Client: The target is 50S ribosomal protein L9 from Pseudomonas, possibly just one domain of it: DSRAAQLAELEVTITATAGDEGKLFGSIGTHDIADALTASGVEVQKSEVRLPNGTIRNVGEFDVAVHLHAEVEATVRVVVVAA

The starting binder is this nanobody: QVKLEESGGGSVQAGGSLRLSCAASGHIGRMISWGWFRQVPGKEREGVARIDVDDGDTWYADSVRDRFTISQDNAKNTVYLQMNSLKLEDTAIYYCTLDEEDESDPNDGLMVWGQGTQVTVSS

Modelled complex:
Amino acid sequence: DSRAAQLAELEVTITATAGDEGKLFGSIGTHDIADALTASGVEVQKSEVRLPNGTIRNVGEFDVAVHLHAEVEATVRVVVVAA
Amino acid sequence: QVKLEESGGGSVQAGGSLRLSCAASGHIGRMISWGWFRQVPGKEREGVARIDVDDGDTWYADSVRDRFTISQDNAKNTVYLQMNSLKLEDTAIYYCTLDEEDESDPNDGLMVWGQGTQVTVSS
Repeated sequence: DSRAAQLAELEVTITATAGDEGKLFGSIGTHDIADALTASGVEVQKSEVRLPNGTIRNVGEFDVAVHLHAEVEATVRVVVVAA
Repeated sequence: QVKLEESGGGSVQAGGSLRLSCAASGHIGRMISWGWFRQVPGKEREGVARIDVDDGDTWYADSVRDRFTISQDNAKNTVYLQMNSLKLEDTAIYYCTLDEEDESDPNDGLMVWGQGTQVTVSS
């Protein structure tokens, strides 16, 4: 799957409002990550994004699995930064 | 669908106080945090205060620290912003926000915004 190859090399940055301790005003969920990946040029549906520990609620770097189909999974680096 | 309604805005002289309220109604999922933002026309929105629903932990922008207090009454699905010692630079449209889990997908989040309430501080 050509999407898997594209995603394997991809890092996306999401800017969000955060307090000085890094907690986000709005959590980052599967739709936010799918939208960021799609905007970067790889079409991804939110149903393909895996967040087994729930929404992202802090700034930081996160490795996020994207399940493209039963035997194909890619990992993308999602960087959440304070605005 | 969640709807947020702000109240308590208005005009006040510098040094005065106002208390903003924001009530959530409709289908409310698991609430994560409340926030207040403000926007001066021609500038970007800025975060003012945030409170965690579960443990009540708070954050304030440096410009309002010690003058503004965020508080919550989660039995009434309501957040408050007590604004004391108001300054001219506090003039803005104030928006409440609620960050909640998506009702159909707990691994997705939804931040809901109120329509905003004007606060005007005059000398």

What does the site look like?

Consultant: It centers on the target's F25–G29 loop, with strand residues D20, K23 and L24, helical residues T30, H31, D32 and K46, and further loop residues including T55 and R57. All three nanobody CDRs and some framework face it. Numbering is sequential along each chain, not an antibody scheme. Every structure and binding verdict here comes from computation, not experiment.

Client: What does D108G/G109S in CDR3 do to the starting design?

Consultant: The predicted effect is negative. Binder D108 hydrogen-bonds to the target's T30 and H31 and forms a salt bridge with its K46; glycine only grazes that area. S109 adds a hydrogen bond to the target's S27 backbone, while binder E101 loses its salt bridge to target R57. The two mutations' shares can't be separated here.

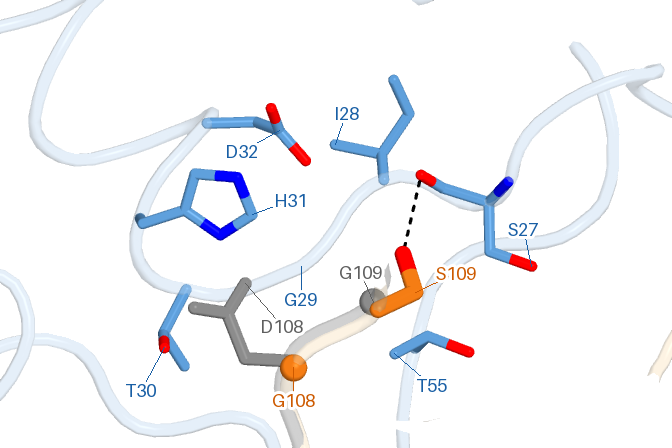
D108G/G109S near target S27, T30 and H31, with old side chains gray, new ones orange and target residues blue. These views use one predicted model apiece and draw its polar contacts as dashes; the text counts only contacts that most of the models share.

Client: And D108E, which keeps the charge?

Consultant: It scores below the starting design. Glutamate still hydrogen-bonds to the target's T30 and H31, but gives up the K46 salt bridge and the bond to the T30 backbone. The extra methylene probably misplaces the carboxylate.

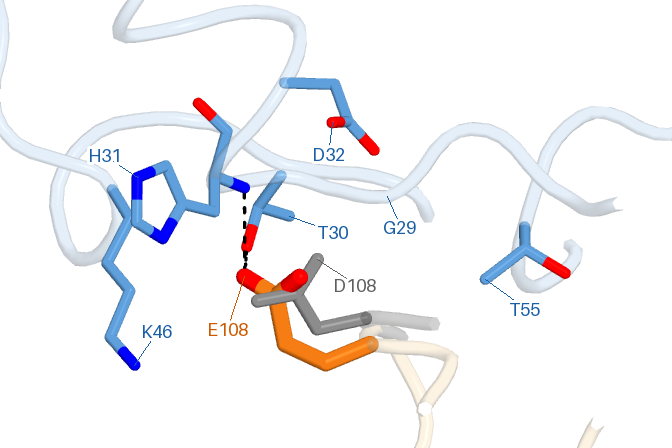
D108E beside target T30, H31 and K46.

Client: How about G35S/E101N, in CDR1 and CDR3?

Consultant: That mutant is far less likely to bind, by the model. Originally, binder G35 brushes target F25 and binder E101 pairs with target R57. Crowding or the lost charge could matter, but the mutant can't be placed reliably, so the cause stays open.

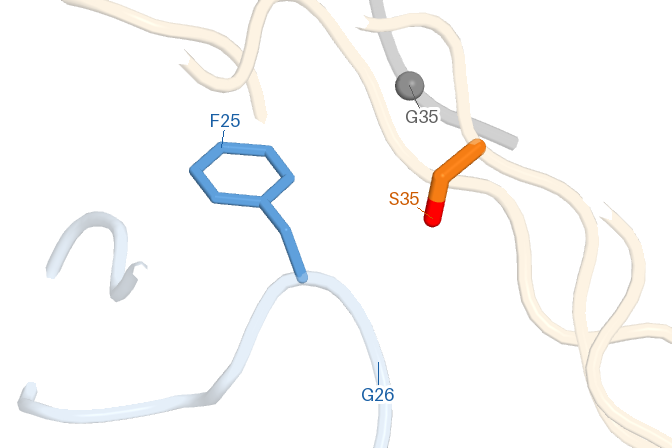
G35S near target F25 and G26.

Client: What if D108K reverses the charge at 108?

Consultant: The predicted effect is strongly negative, and no dependable binding geometry emerges. Lysine can't accept the hydrogen bonds that aspartate takes from the target's T30 and H31, and would presumably repel its K46.

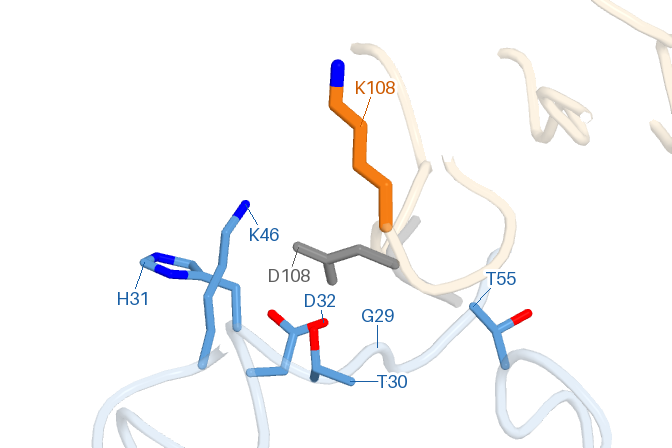
D108K with target T30, H31, D32 and K46.

Client: And the neutral D108N?

Consultant: It scores far below the starting design, again with an uncertain placement. Asparagine is about the size of aspartate but can't form the salt bridge with target K46. Together with D108E, this suggests that both charge and length matter.

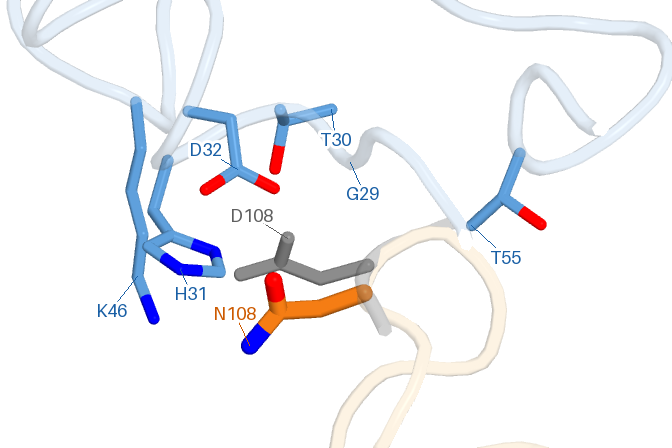
D108N near target T30, H31 and K46.

Client: What about G109N next door?

Consultant: By the model, it is more likely to bind, and it becomes the working design. Glycine makes only glancing contact, whereas asparagine hydrogen-bonds to the target's S27 and to the backbone at S27 and G29. An amide can both donate and accept, which likely suits this exposed loop. Elsewhere, binder D52 gains a salt bridge to target R57 and binder W59 engages target K23, though binder S33 loses a hydrogen bond.

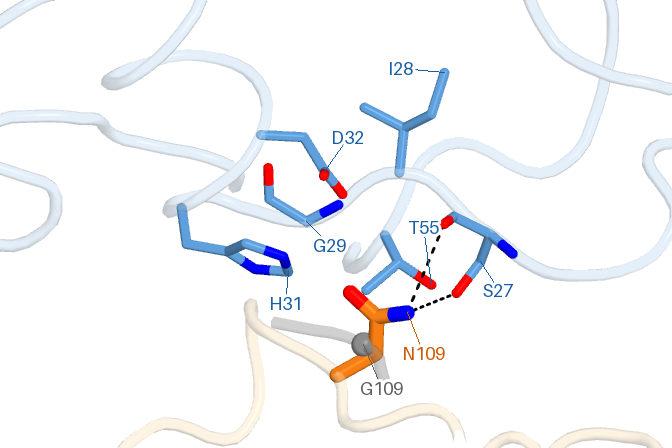
G109N alongside target S27, I28 and G29.

Client: What happens with N109L at that same position?

Consultant: It scores far below the working design. Leucine rests against target T55 but makes none of asparagine's hydrogen bonds, and binder D99 also loses its bonds to target S27. With the size so similar, the polar group seems to be what counts.

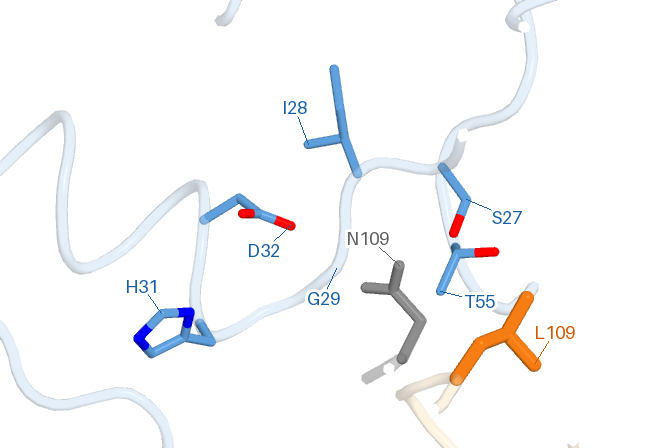
N109L among target S27, G29 and T55.

Client: And D105L, also in CDR3?

Consultant: The model makes it much less likely to bind. Binder D105 hydrogen-bonds to target T30, while leucine just leans on target K46, probably a poor trade on a polar surface. Farther away, binder Y60 loses its hydrogen bonds to target D20, which the local change doesn't readily explain.

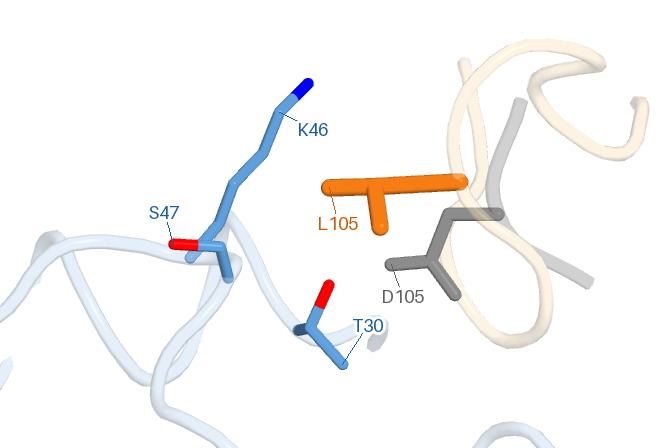
D105L near target T30, K46 and S47.

Client: How does D52L/D105Y fare, with one mutation in CDR2?

Consultant: Its predicted effect is strongly negative. Binder position 52 trades a salt bridge with target R57 for contact with target K23 and F25. Y105 drops the bond to target T30 and finds no lasting partner, and binder N109 lets go of target G29. Either mutation could be responsible.

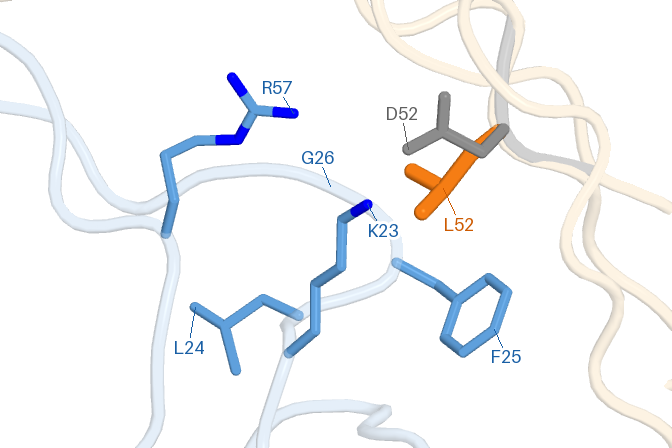
D52L near target K23, F25 and R57, with the old binder laid onto the new pose.

Client: What about D105S?

Consultant: It scores about level with the working design, which stays as it is. Serine hydrogen-bonds to target K46 instead of target T30. Set beside leucine, this suggests that 105 needs a small polar group but not necessarily a charge.

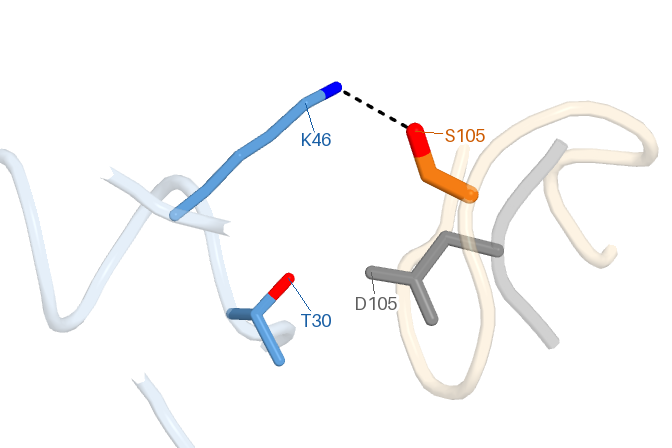
D105S with target T30 and K46.

Client: What does I32G do in CDR1?

Consultant: It leaves the nanobody far less likely to bind, by the model. Binder I32 lies against target R57, and glycine keeps no stable contact. Binder D52 also loses its salt bridge to that arginine, so isoleucine may help hold it in position.

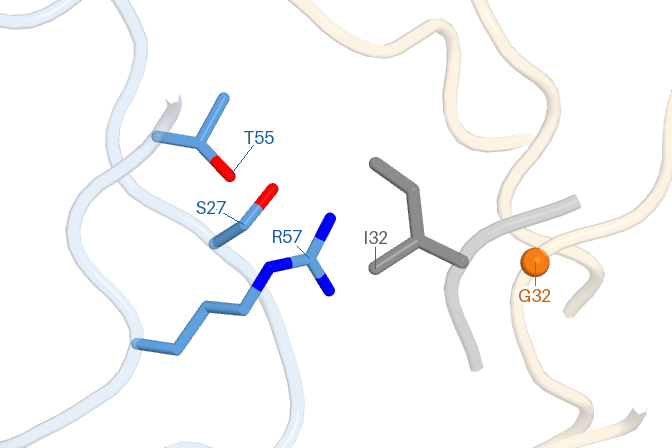
I32G near target S27, T55 and R57.

Client: And D99L in CDR3?

Consultant: The predicted effect is negative and large. Binder D99 hydrogen-bonds to target S27, including its backbone. Leucine touches target G26 and R57 but can't make those bonds, likely leaving polar groups unpaired. The CDR2 contacts around target K23 rearrange too.

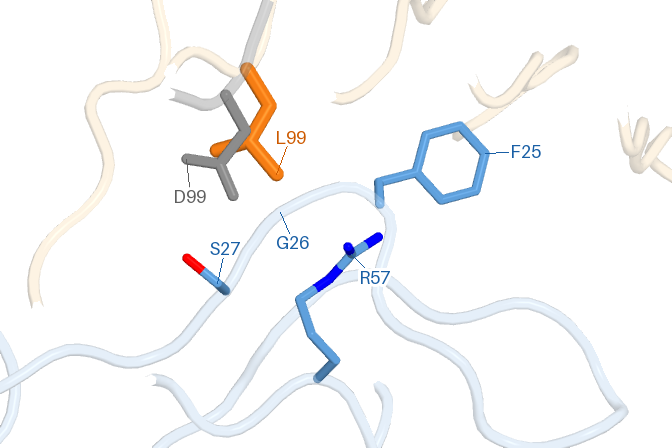
D99L beside target G26, S27 and R57.

Client: How does D108G do alone, now that N109 is present?

Consultant: This mutant falls far below the working design in the prediction. The hydrogen bonds to target T30 and H31 and the salt bridge to target K46 all go, and binder N107 loses its backbone bond to T30. This isolates the aspartate, which appears to anchor the surrounding CDR3 as well.

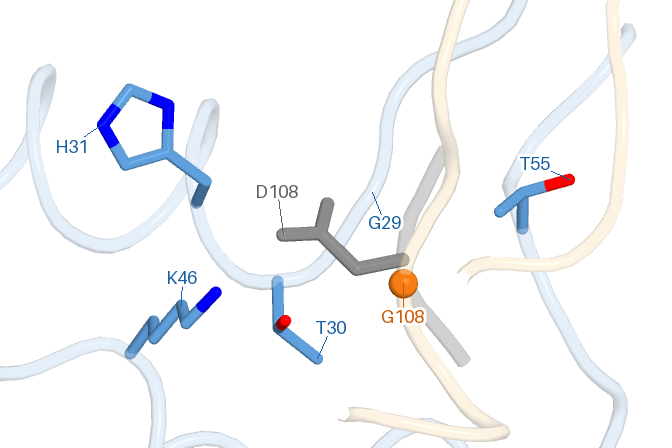
D108G near target T30, H31 and K46.

Client: What about W59N/D108E, spanning CDR2 and CDR3?

Consultant: Binding is much less likely, by the model. Binder W59 covers target D20, K23 and F25; asparagine makes backbone hydrogen bonds nearby but loses the F25 contact. E108 keeps bonds to target T30 and H31, yet misses K46 and sits near the like-charged target D32. D108E already carries a predicted cost in the starting design, so the share of W59N is unclear.

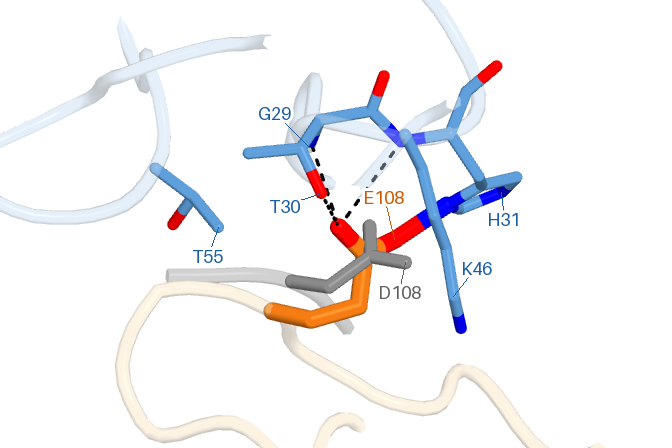
D108E with target G29, T30, H31 and K46.

Client: And S33T/D52W, in CDR1 and CDR2?

Consultant: The pair scores far below the working design. Beforehand, binder S33 skims target G26 and R57, and binder D52 pairs with R57. Both replacements are bulkier and might crowd this spot, but without a trustworthy pose that remains a guess.

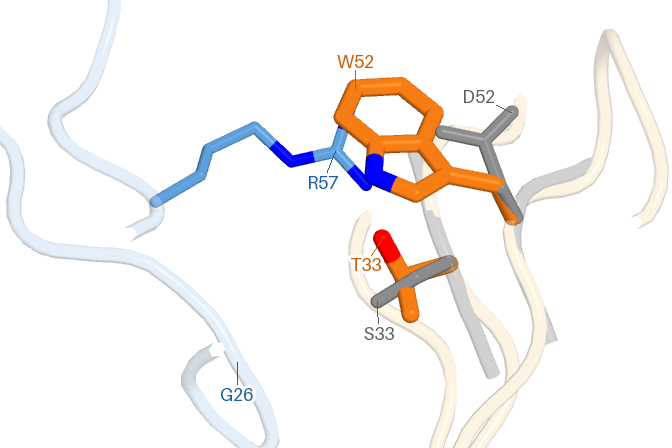
D52W/S33T near target G26 and R57, with the mutant laid onto the earlier design's pose.

Client: What does an aromatic do at 99, with D99Y?

Consultant: The predicted effect is sharply negative. Tyrosine keeps the contact with target G26 but, like leucine, loses the hydrogen bonds to target S27. Its hydroxyl probably sits too far out to stand in for the carboxylate. New salt bridges elsewhere, to target K23 and K46, don't compensate.

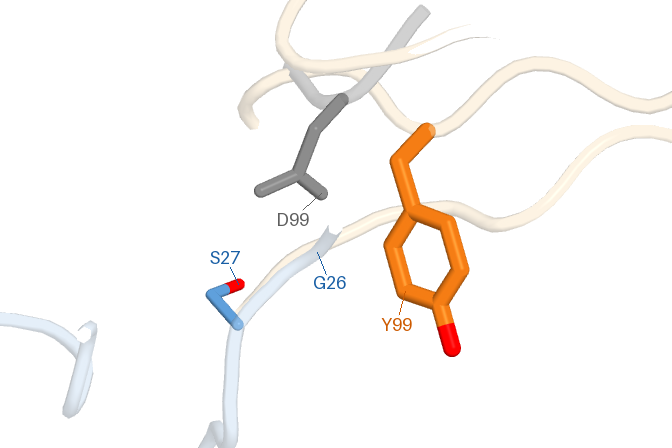
D99Y next to target G26 and S27.

Client: How about R50W/D52S in CDR2?

Consultant: It scores above the working design and replaces it. Binder R50 contacts target F25, whereas tryptophan covers both F25 and G26; binder M111 gains contact with G26 too. S52 gives up the salt bridge and only brushes target R57. A flat ring plausibly suits a phenylalanine beside a glycine, and serine may make room for it, but neither mutation is tested alone.

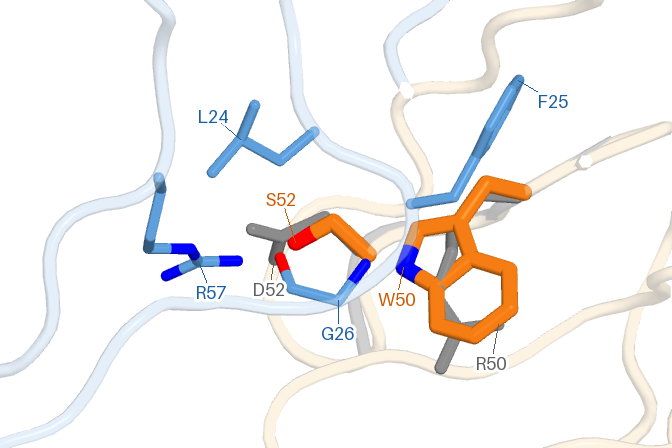
R50W/D52S near target F25, G26 and R57.

Client: So which design is best overall?

Consultant: The one carrying R50W/D52S/G109N. By the model, it is far more likely to bind than the starting design, and its interface is predicted with confidence. Its sequence is: QVKLEESGGGSVQAGGSLRLSCAASGHIGRMISWGWFRQVPGKEREGVAWISVDDGDTWYADSVRDRFTISQDNAKNTVYLQMNSLKLEDTAIYYCTLDEEDESDPNDNLMVWGQGTQVTVSS

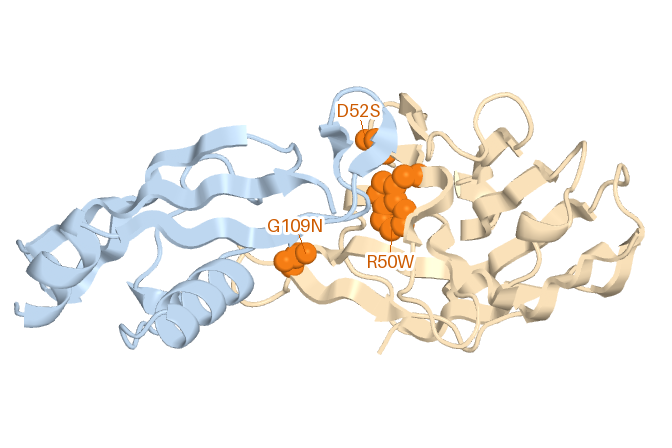
The final complex, with the target pale blue, the binder pale orange and side chains that differ from the start as orange spheres.

Client: What does this target want from a binder?

Consultant: The predictions favor short polar side chains along the target's S27–H31 stretch. That means binder D99 facing S27, N109 facing S27 and G29, and D108 bonding to T30 and H31 while pairing with K46. Binder position 105 takes aspartate or serine.

Around target F25 and G26, they favor aromatic cover from binder F37, W50 and W59, with S52 alongside, though none of these is tested alone. Binder I32 is worth keeping over glycine. At the edges, binder D57, R65 and D102 pair with target K23, D20 and K46 respectively, but their individual value is untested.

The predictions argue against leucine at binder positions 99, 105 and 109, tyrosine at 99, and every replacement tried at 108, even the conservative glutamate and asparagine.